# Nanobody mutations against a Ramlibacter TNase-like domain-containing protein

Target sequence: MRLLVATLLVLLPHAAPAQPRSYPAVVLHVSDGDTVWVRPARGGPRVQVRLLGVDAPEICQRFGEQSRDALSRFVLRRTVIVEEHGRDDYDRVLAKMRRQGQDVGGWLVGNGLAWSPTFRRQPGPYDALQTQAREARRGLWAAAHPLEPRTFRRLRGSCTPPAATQGPS

Starting nanobody sequence: QVQLVESGGGLVQAGGSLRLSCAASGSITDLFPMGWYRQAPGKQRELVAAIDVTGSINYADSVKGRFTLSRDNAKNTVYLQMNSLKPEDTAVYYCNVDFPPNYWGQGTQVTVSS

The predicted pose of the binder on its target:
Amino acid sequence: MRLLVATLLVLLPHAAPAQPRSYPAVVLHVSDGDTVWVRPARGGPRVQVRLLGVDAPEICQRFGEQSRDALSRFVLRRTVIVEEHGRDDYDRVLAKMRRQGQDVGGWLVGNGLAWSPTFRRQPGPYDALQTQAREARRGLWAAAHPLEPRTFRRLRGSCTPPAATQGPS
Amino acid sequence: QVQLVESGGGLVQAGGSLRLSCAASGSITDLFPMGWYRQAPGKQRELVAAIDVTGSINYADSVKGRFTLSRDNAKNTVYLQMNSLKPEDTAVYYCNVDFPPNYWGQGTQVTVSS
């Protein structure tokens, strides 16, 4: 009597890549051209969101208030979809954000309201939109030599309220 | 999806004026860059005037001082006031939302006779 031992090869399904956490939220406050506060629609504490892949002029930098005001017109008091991608060194949520299917980061860059910064010599995620906005002289690109916000931060530091201090020379 | 409907084109004598209108199908005139392009027979389509979401306007050099772009967000409409028209302004004029995937109107004919 021959015993046939069939070796059953169990093929485990590959786990689908984990989806980033996404949820509807209402925008409560726009701090500057790339930072907002939201309230998740399902409840819980307010969340500070730093928009991923963009770098807006600082609030005290040329065009900083215009960038903030434009973002405010687009998202303030509206429902957005927040897609979380981690936290930064300041404990802000790094996220993509969409309003009615429109990527807010892409909307900012394509309208000349923020930069698509390079990282490790790689093009930013909105490089094509930045090129289009620059060629069309939109928003911040209307200036002949717009200053990148990372360079502004290196030269000027944080946006300190004018009433707080007289700076050294 | 955005639909754009141009109106106001026609035949006019040199030195005359026309006002073009572009009605958008949604409340989008303050959310996306909008503008006017034109195409004369045998030529490439060229920018005439564009407005960004901050209200800043860029004009082609050939129309500066003669054409005025404006928008009325309450009516979802962008206008092109064309003054001191020249025969060289003869073209089909197209309204556009110059943001991907890029939306175009059907165009309106402007003909300037000498």

The site comprised target helix residues including R73, F74, W107, G110, N111 and Q132, strand residue R78, and loop residues including R99, Q102 and R138. Nanobody numbering is sequential, not an antibody scheme.

All structures and binding outcomes came from computational prediction, not measurement. Each variant was compared with the template, the best design so far, and replaced it only where stated. Mutated residues are the binder's, and their contact partners are the target's.

## L31V/F32L/D98G

In CDR1, L31 lay against F74 and hydrogen-bonded through backbone to W107, which F32 also touched. D98 in CDR3 hydrogen-bonded to Q132 and formed a salt bridge with R138. Following these mutations, predicted binding was weaker. The pose shifted, V31 and L32 held no steady contact, and G98 only grazed R138. The smaller residues probably left both patches underfilled.

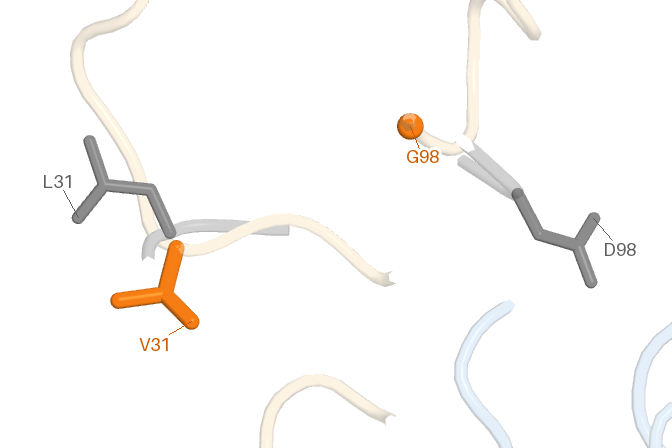
D98G and L31V, with the old binder overlaid on the new pose (old side chains gray, new orange; target residues, blue in close-ups, are too distant to appear). These views use one predicted model apiece and draw its polar contacts as dashes; some don't hold up in repeat predictions, and the text doesn't count them.

## L31Y/D52Y/F99L

L31 touched F74, D52 in CDR2 met R138 and the G139 backbone, and F99 rested on W107 and G110. The modelled complex appeared far less stable. No reliable pose emerged to explain why.

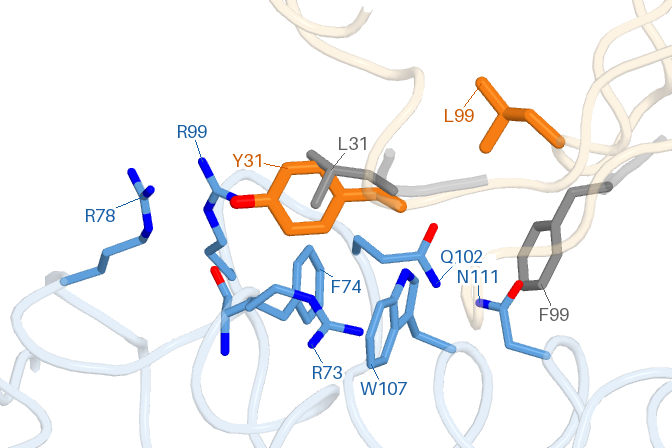
L31Y and F99L on the earlier pose, near target F74 and W107.

## V53P/D98P/F99Y

V53 contacted N111, D98 held Q132 and R138, and F99 touched W107. The computed verdict was strongly detrimental. The pose was uncertain, though prolines restrict the backbone and may have distorted the loops.

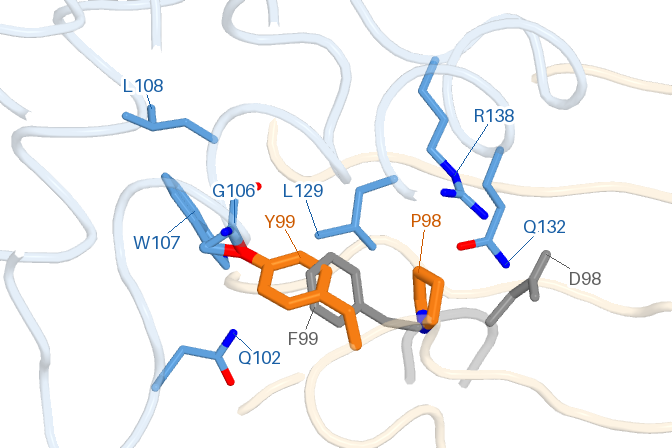
F99Y and D98P near target W107, Q132 and R138.

## L31I/V53T/D98E

L31, V53 and D98 faced F74, N111 and R138, respectively. This variant was predicted to be highly destabilizing for binding. It had no dependable pose. Keeping hydrophobicity at 31, size at 53 and charge at 98 was apparently insufficient.

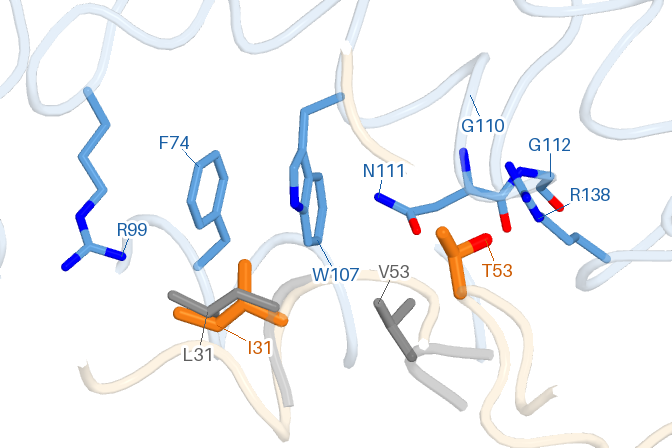
L31I and V53T on the earlier pose, near target F74, W107 and N111.

## L31I/P33G/D98P

L31 sat on F74, while P33 and D98 both met R138. Predicted affinity fell sharply. The binder could not be placed reliably, perhaps because both R138 partners had changed.

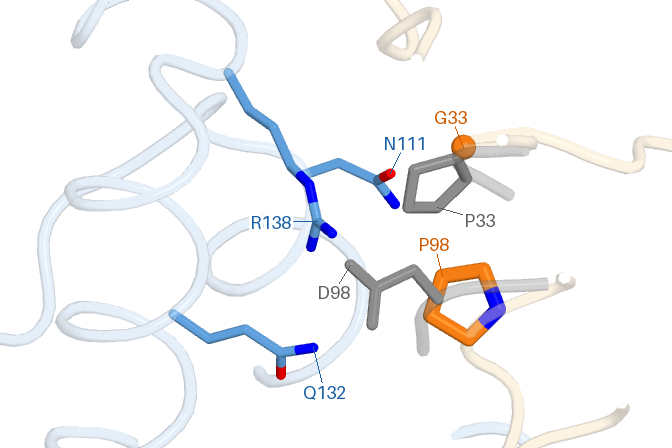
D98P and P33G on the earlier pose, near target Q132 and R138.

## L31N

L31 contacted F74 and W107. Following L31N, the binder was expected to bind less tightly. N31 kept those contacts and added a backbone hydrogen bond to N111, but D98 lost its bonds to Q132. A polar amide may suit this aromatic patch less well than leucine.

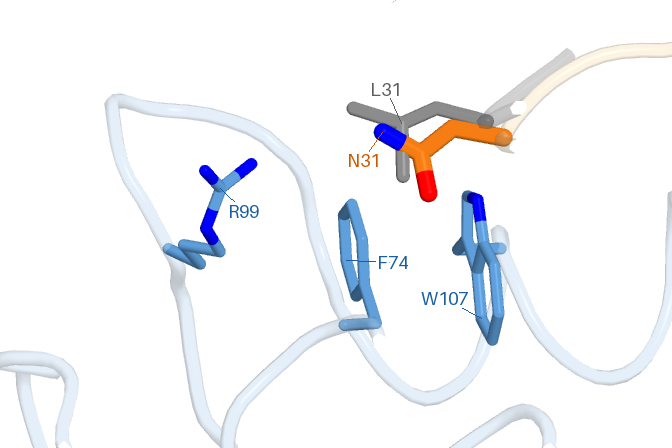
L31N near target F74, R99 and W107.

## F32L/D52Y/F99Y

F32 and F99 both leaned on W107, and D52 on R138. The computed complex looked much less stable. Without a credible pose, no single mutation could be blamed.

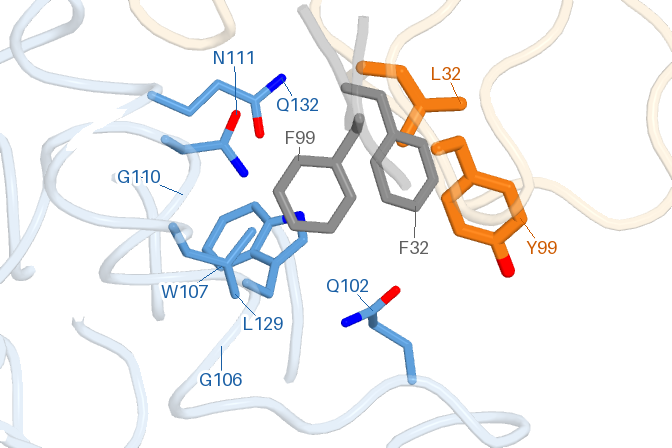
F99Y and F32L on the earlier pose, near target W107 and N111.

## F32L

F32 lay against W107. Alone, F32L was predicted to be very detrimental. L32 merely brushed N111, suggesting that leucine could not replace the aromatic contact. Why the loss was milder alongside L31V/D98G was unclear.

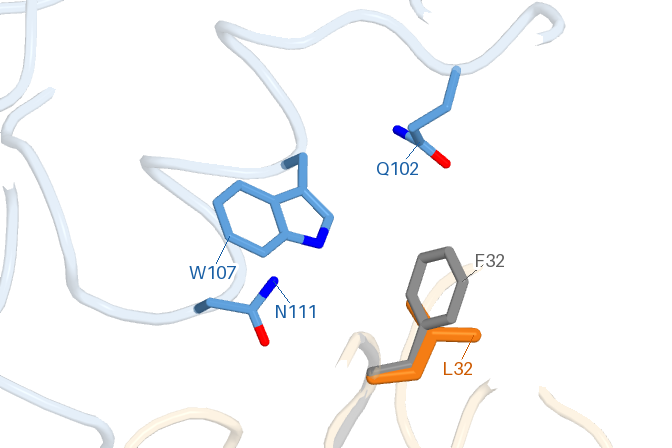
F32L near target Q102, W107 and N111.

## N58Q/F99T/N102H

N58 grazed A136 and R137, F99 covered W107 and G110, and N102 skimmed Q132. The combination was modelled as destabilizing for binding. Q58 settled against R137, T99 made a backbone hydrogen bond to Q102, and H102 had no lasting contact. Binder P100 also left L129, so reduced hydrophobic burial was a plausible cause.

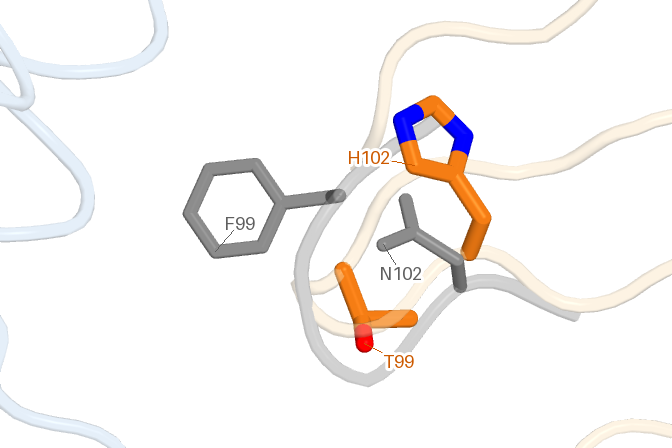
F99T and N102H, with the old binder overlaid on the new pose.

## L31A/N58V/F99Y

L31 met F74, N58 lay near R137, and F99 touched W107. These mutations greatly weakened predicted affinity. No trustworthy pose resulted, although alanine would offer F74 little surface.

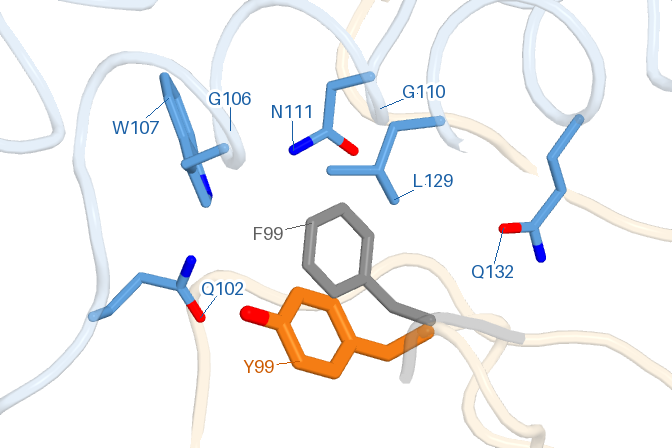
F99Y on the earlier pose, near target W107 and G110.

## F32L/D98E/F99Y

F32 and F99 contacted W107, and D98 paired with R138. The variant was expected to bind far less tightly. Its pose was unresolved. F32L, already costly alone, could have accounted for the loss.

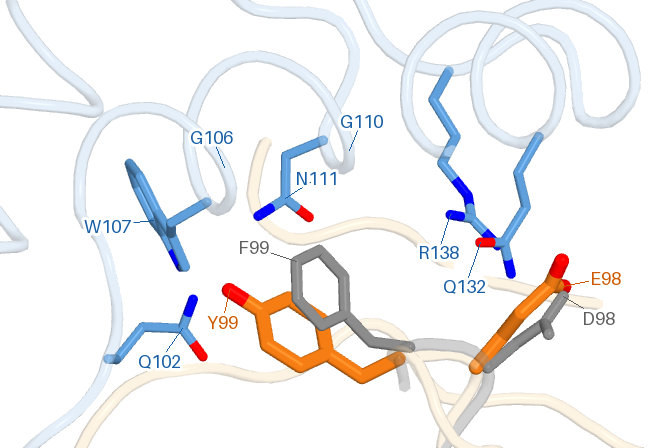
F99Y and D98E on the earlier pose, near target W107, Q132 and R138.

## P33Y/D98Y/F99M

P33 and D98 engaged R138, and F99 rested on W107 and G110. The modelled complex appeared more stable, and this variant became the template.

In a shifted pose, Y33 lay against R138, Y98 covered G110, N111 and R138, and M99 made a backbone hydrogen bond to W107. Binder D30 gained salt bridges to R78 and R99, while F32 left W107. Tyrosine rings can lie along an arginine or over a glycine, which may have outweighed losing the D98 salt bridge, but no mutation was tested alone.

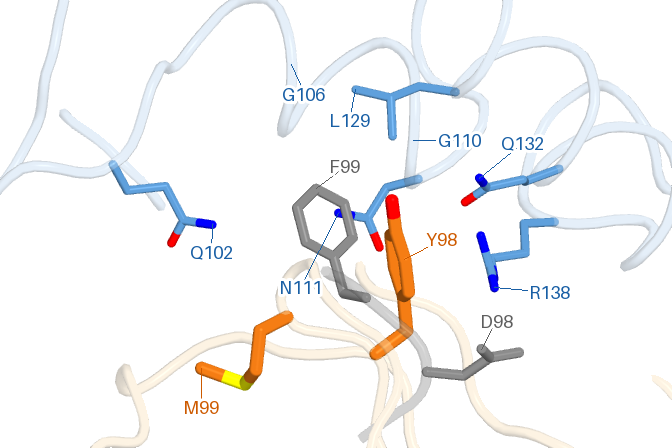
D98Y and F99M near target G110, N111 and R138.

## T29I/N58S/P100T

In the new template, T29 touched F74, N58 grazed R137 and A142, and P100 sat on W107. The computed verdict was severely detrimental. No firm pose was found. Losing proline may have loosened CDR3.

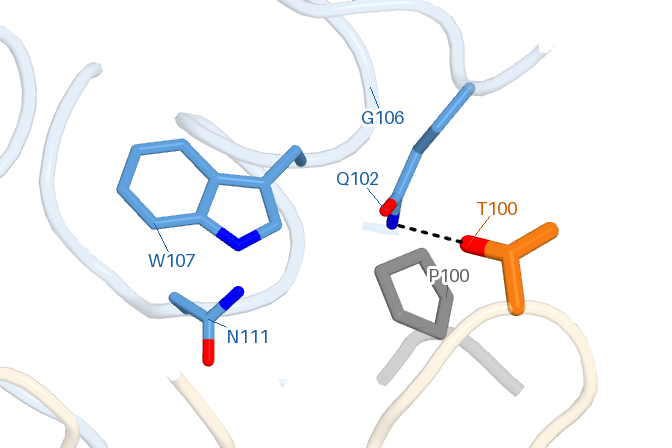
P100T near target G106 and W107.

## T29E

T29 in CDR1 contacted F74. T29E was predicted to be roughly neutral for binding and was not kept. E29 formed a salt bridge with R99, but L31 left F74 and P100 left W107. The charge pair and lost packing may have cancelled out.

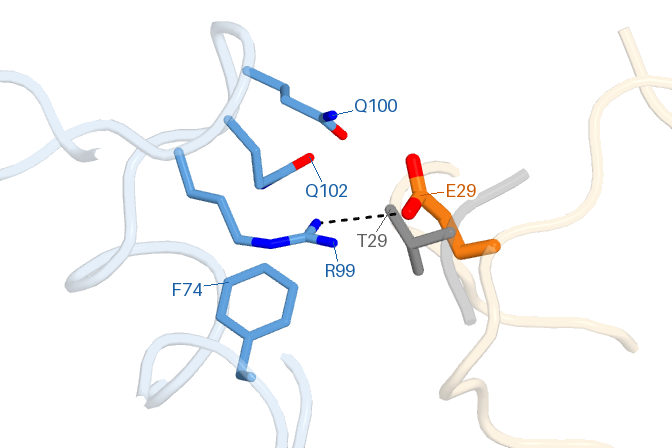
T29E near target F74 and R99.

## T29I

T29 again started against F74. T29I improved predicted affinity and was carried into the template. I29 nestled against F74, R99, Q100 and Q102. Y98 also gained a hydrogen bond to Q132, and P100 reached G106. The larger nonpolar side chain probably filled the site better, implicating N58S, P100T or their combination with it in the earlier loss.

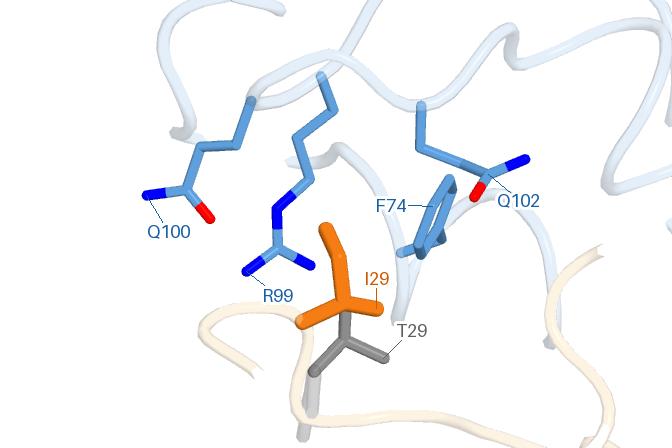
T29I near target F74, R99, Q100 and Q102.

## I29R/Y33T/T54S

I29 sat between F74 and the target's R99 loop, Y33 lay on R138, and T54 skirted F63 and nearby residues. Following these mutations, predicted binding was much weaker. R29 only hydrogen-bonded to Q102, T33 scarcely reached N111 and R138, and S54 met F63. Lost packing and positive charge near target R99 may both have contributed.

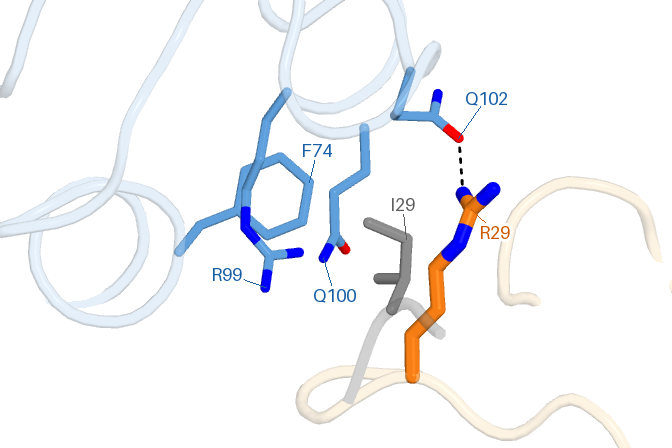
I29R near target F74, R99 and Q102.

## I29T/L31Y/Y33P

I29 and L31 shared F74, with L31 also on R73 and W107, while Y33 contacted R138. The computed complex appeared far less stable. T29 had no persistent contact, Y31 touched R73 and F74 and hydrogen-bonded to R78, and P33 met N111 and R138. D30 lost its salt bridges. Undoing T29I probably contributed, and the bulkier Y31 may have displaced D30.

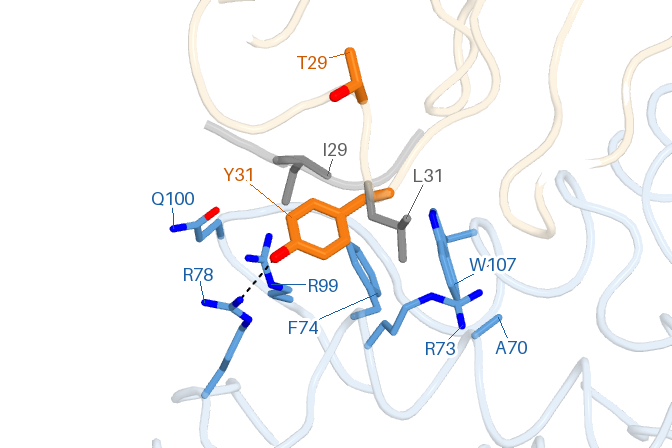
L31Y and I29T near target R73, F74 and R78.

## Final design and target preferences

The best design carried T29I/P33Y/D98Y/F99M. It had a confidently modelled interface and far better predicted binding than the start.

Final sequence: QVQLVESGGGLVQAGGSLRLSCAASGSIIDLFYMGWYRQAPGKQRELVAAIDVTGSINYADSVKGRFTLSRDNAKNTVYLQMNSLKPEDTAVYYCNVYMPPNYWGQGTQVTVSS

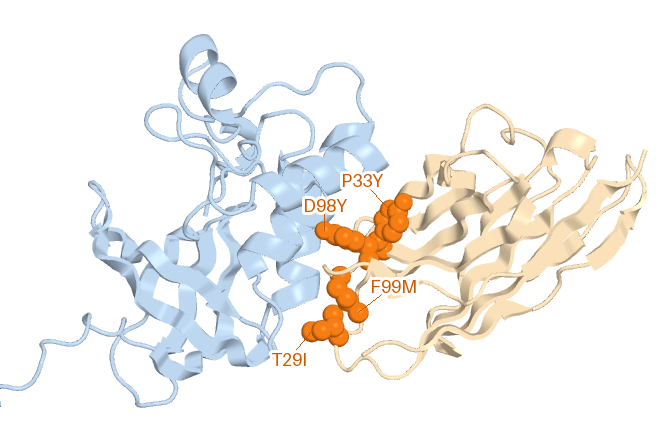
The final complex, with the target pale blue, the binder pale orange and mutated side chains as orange spheres.

Around target F74, the predictions favored hydrophobic side chains: isoleucine at binder position 29 and leucine at 31, each supported by single mutations. Between them, acidic D30 paired with target R78 and R99.

At target R138, they favored tyrosines at 33 and 98, accompanied by methionine at 99, although these were supported only as a set. M99 touched target Q102, while nonpolar V53 and P100 packed against W107 and its neighbors.

The predictions argued against asparagine at 31 and leucine at 32 in the starting design, and showed no gain from glutamate at 29. Every variant containing F99Y or a newly placed proline also fared badly, though always with other mutations present.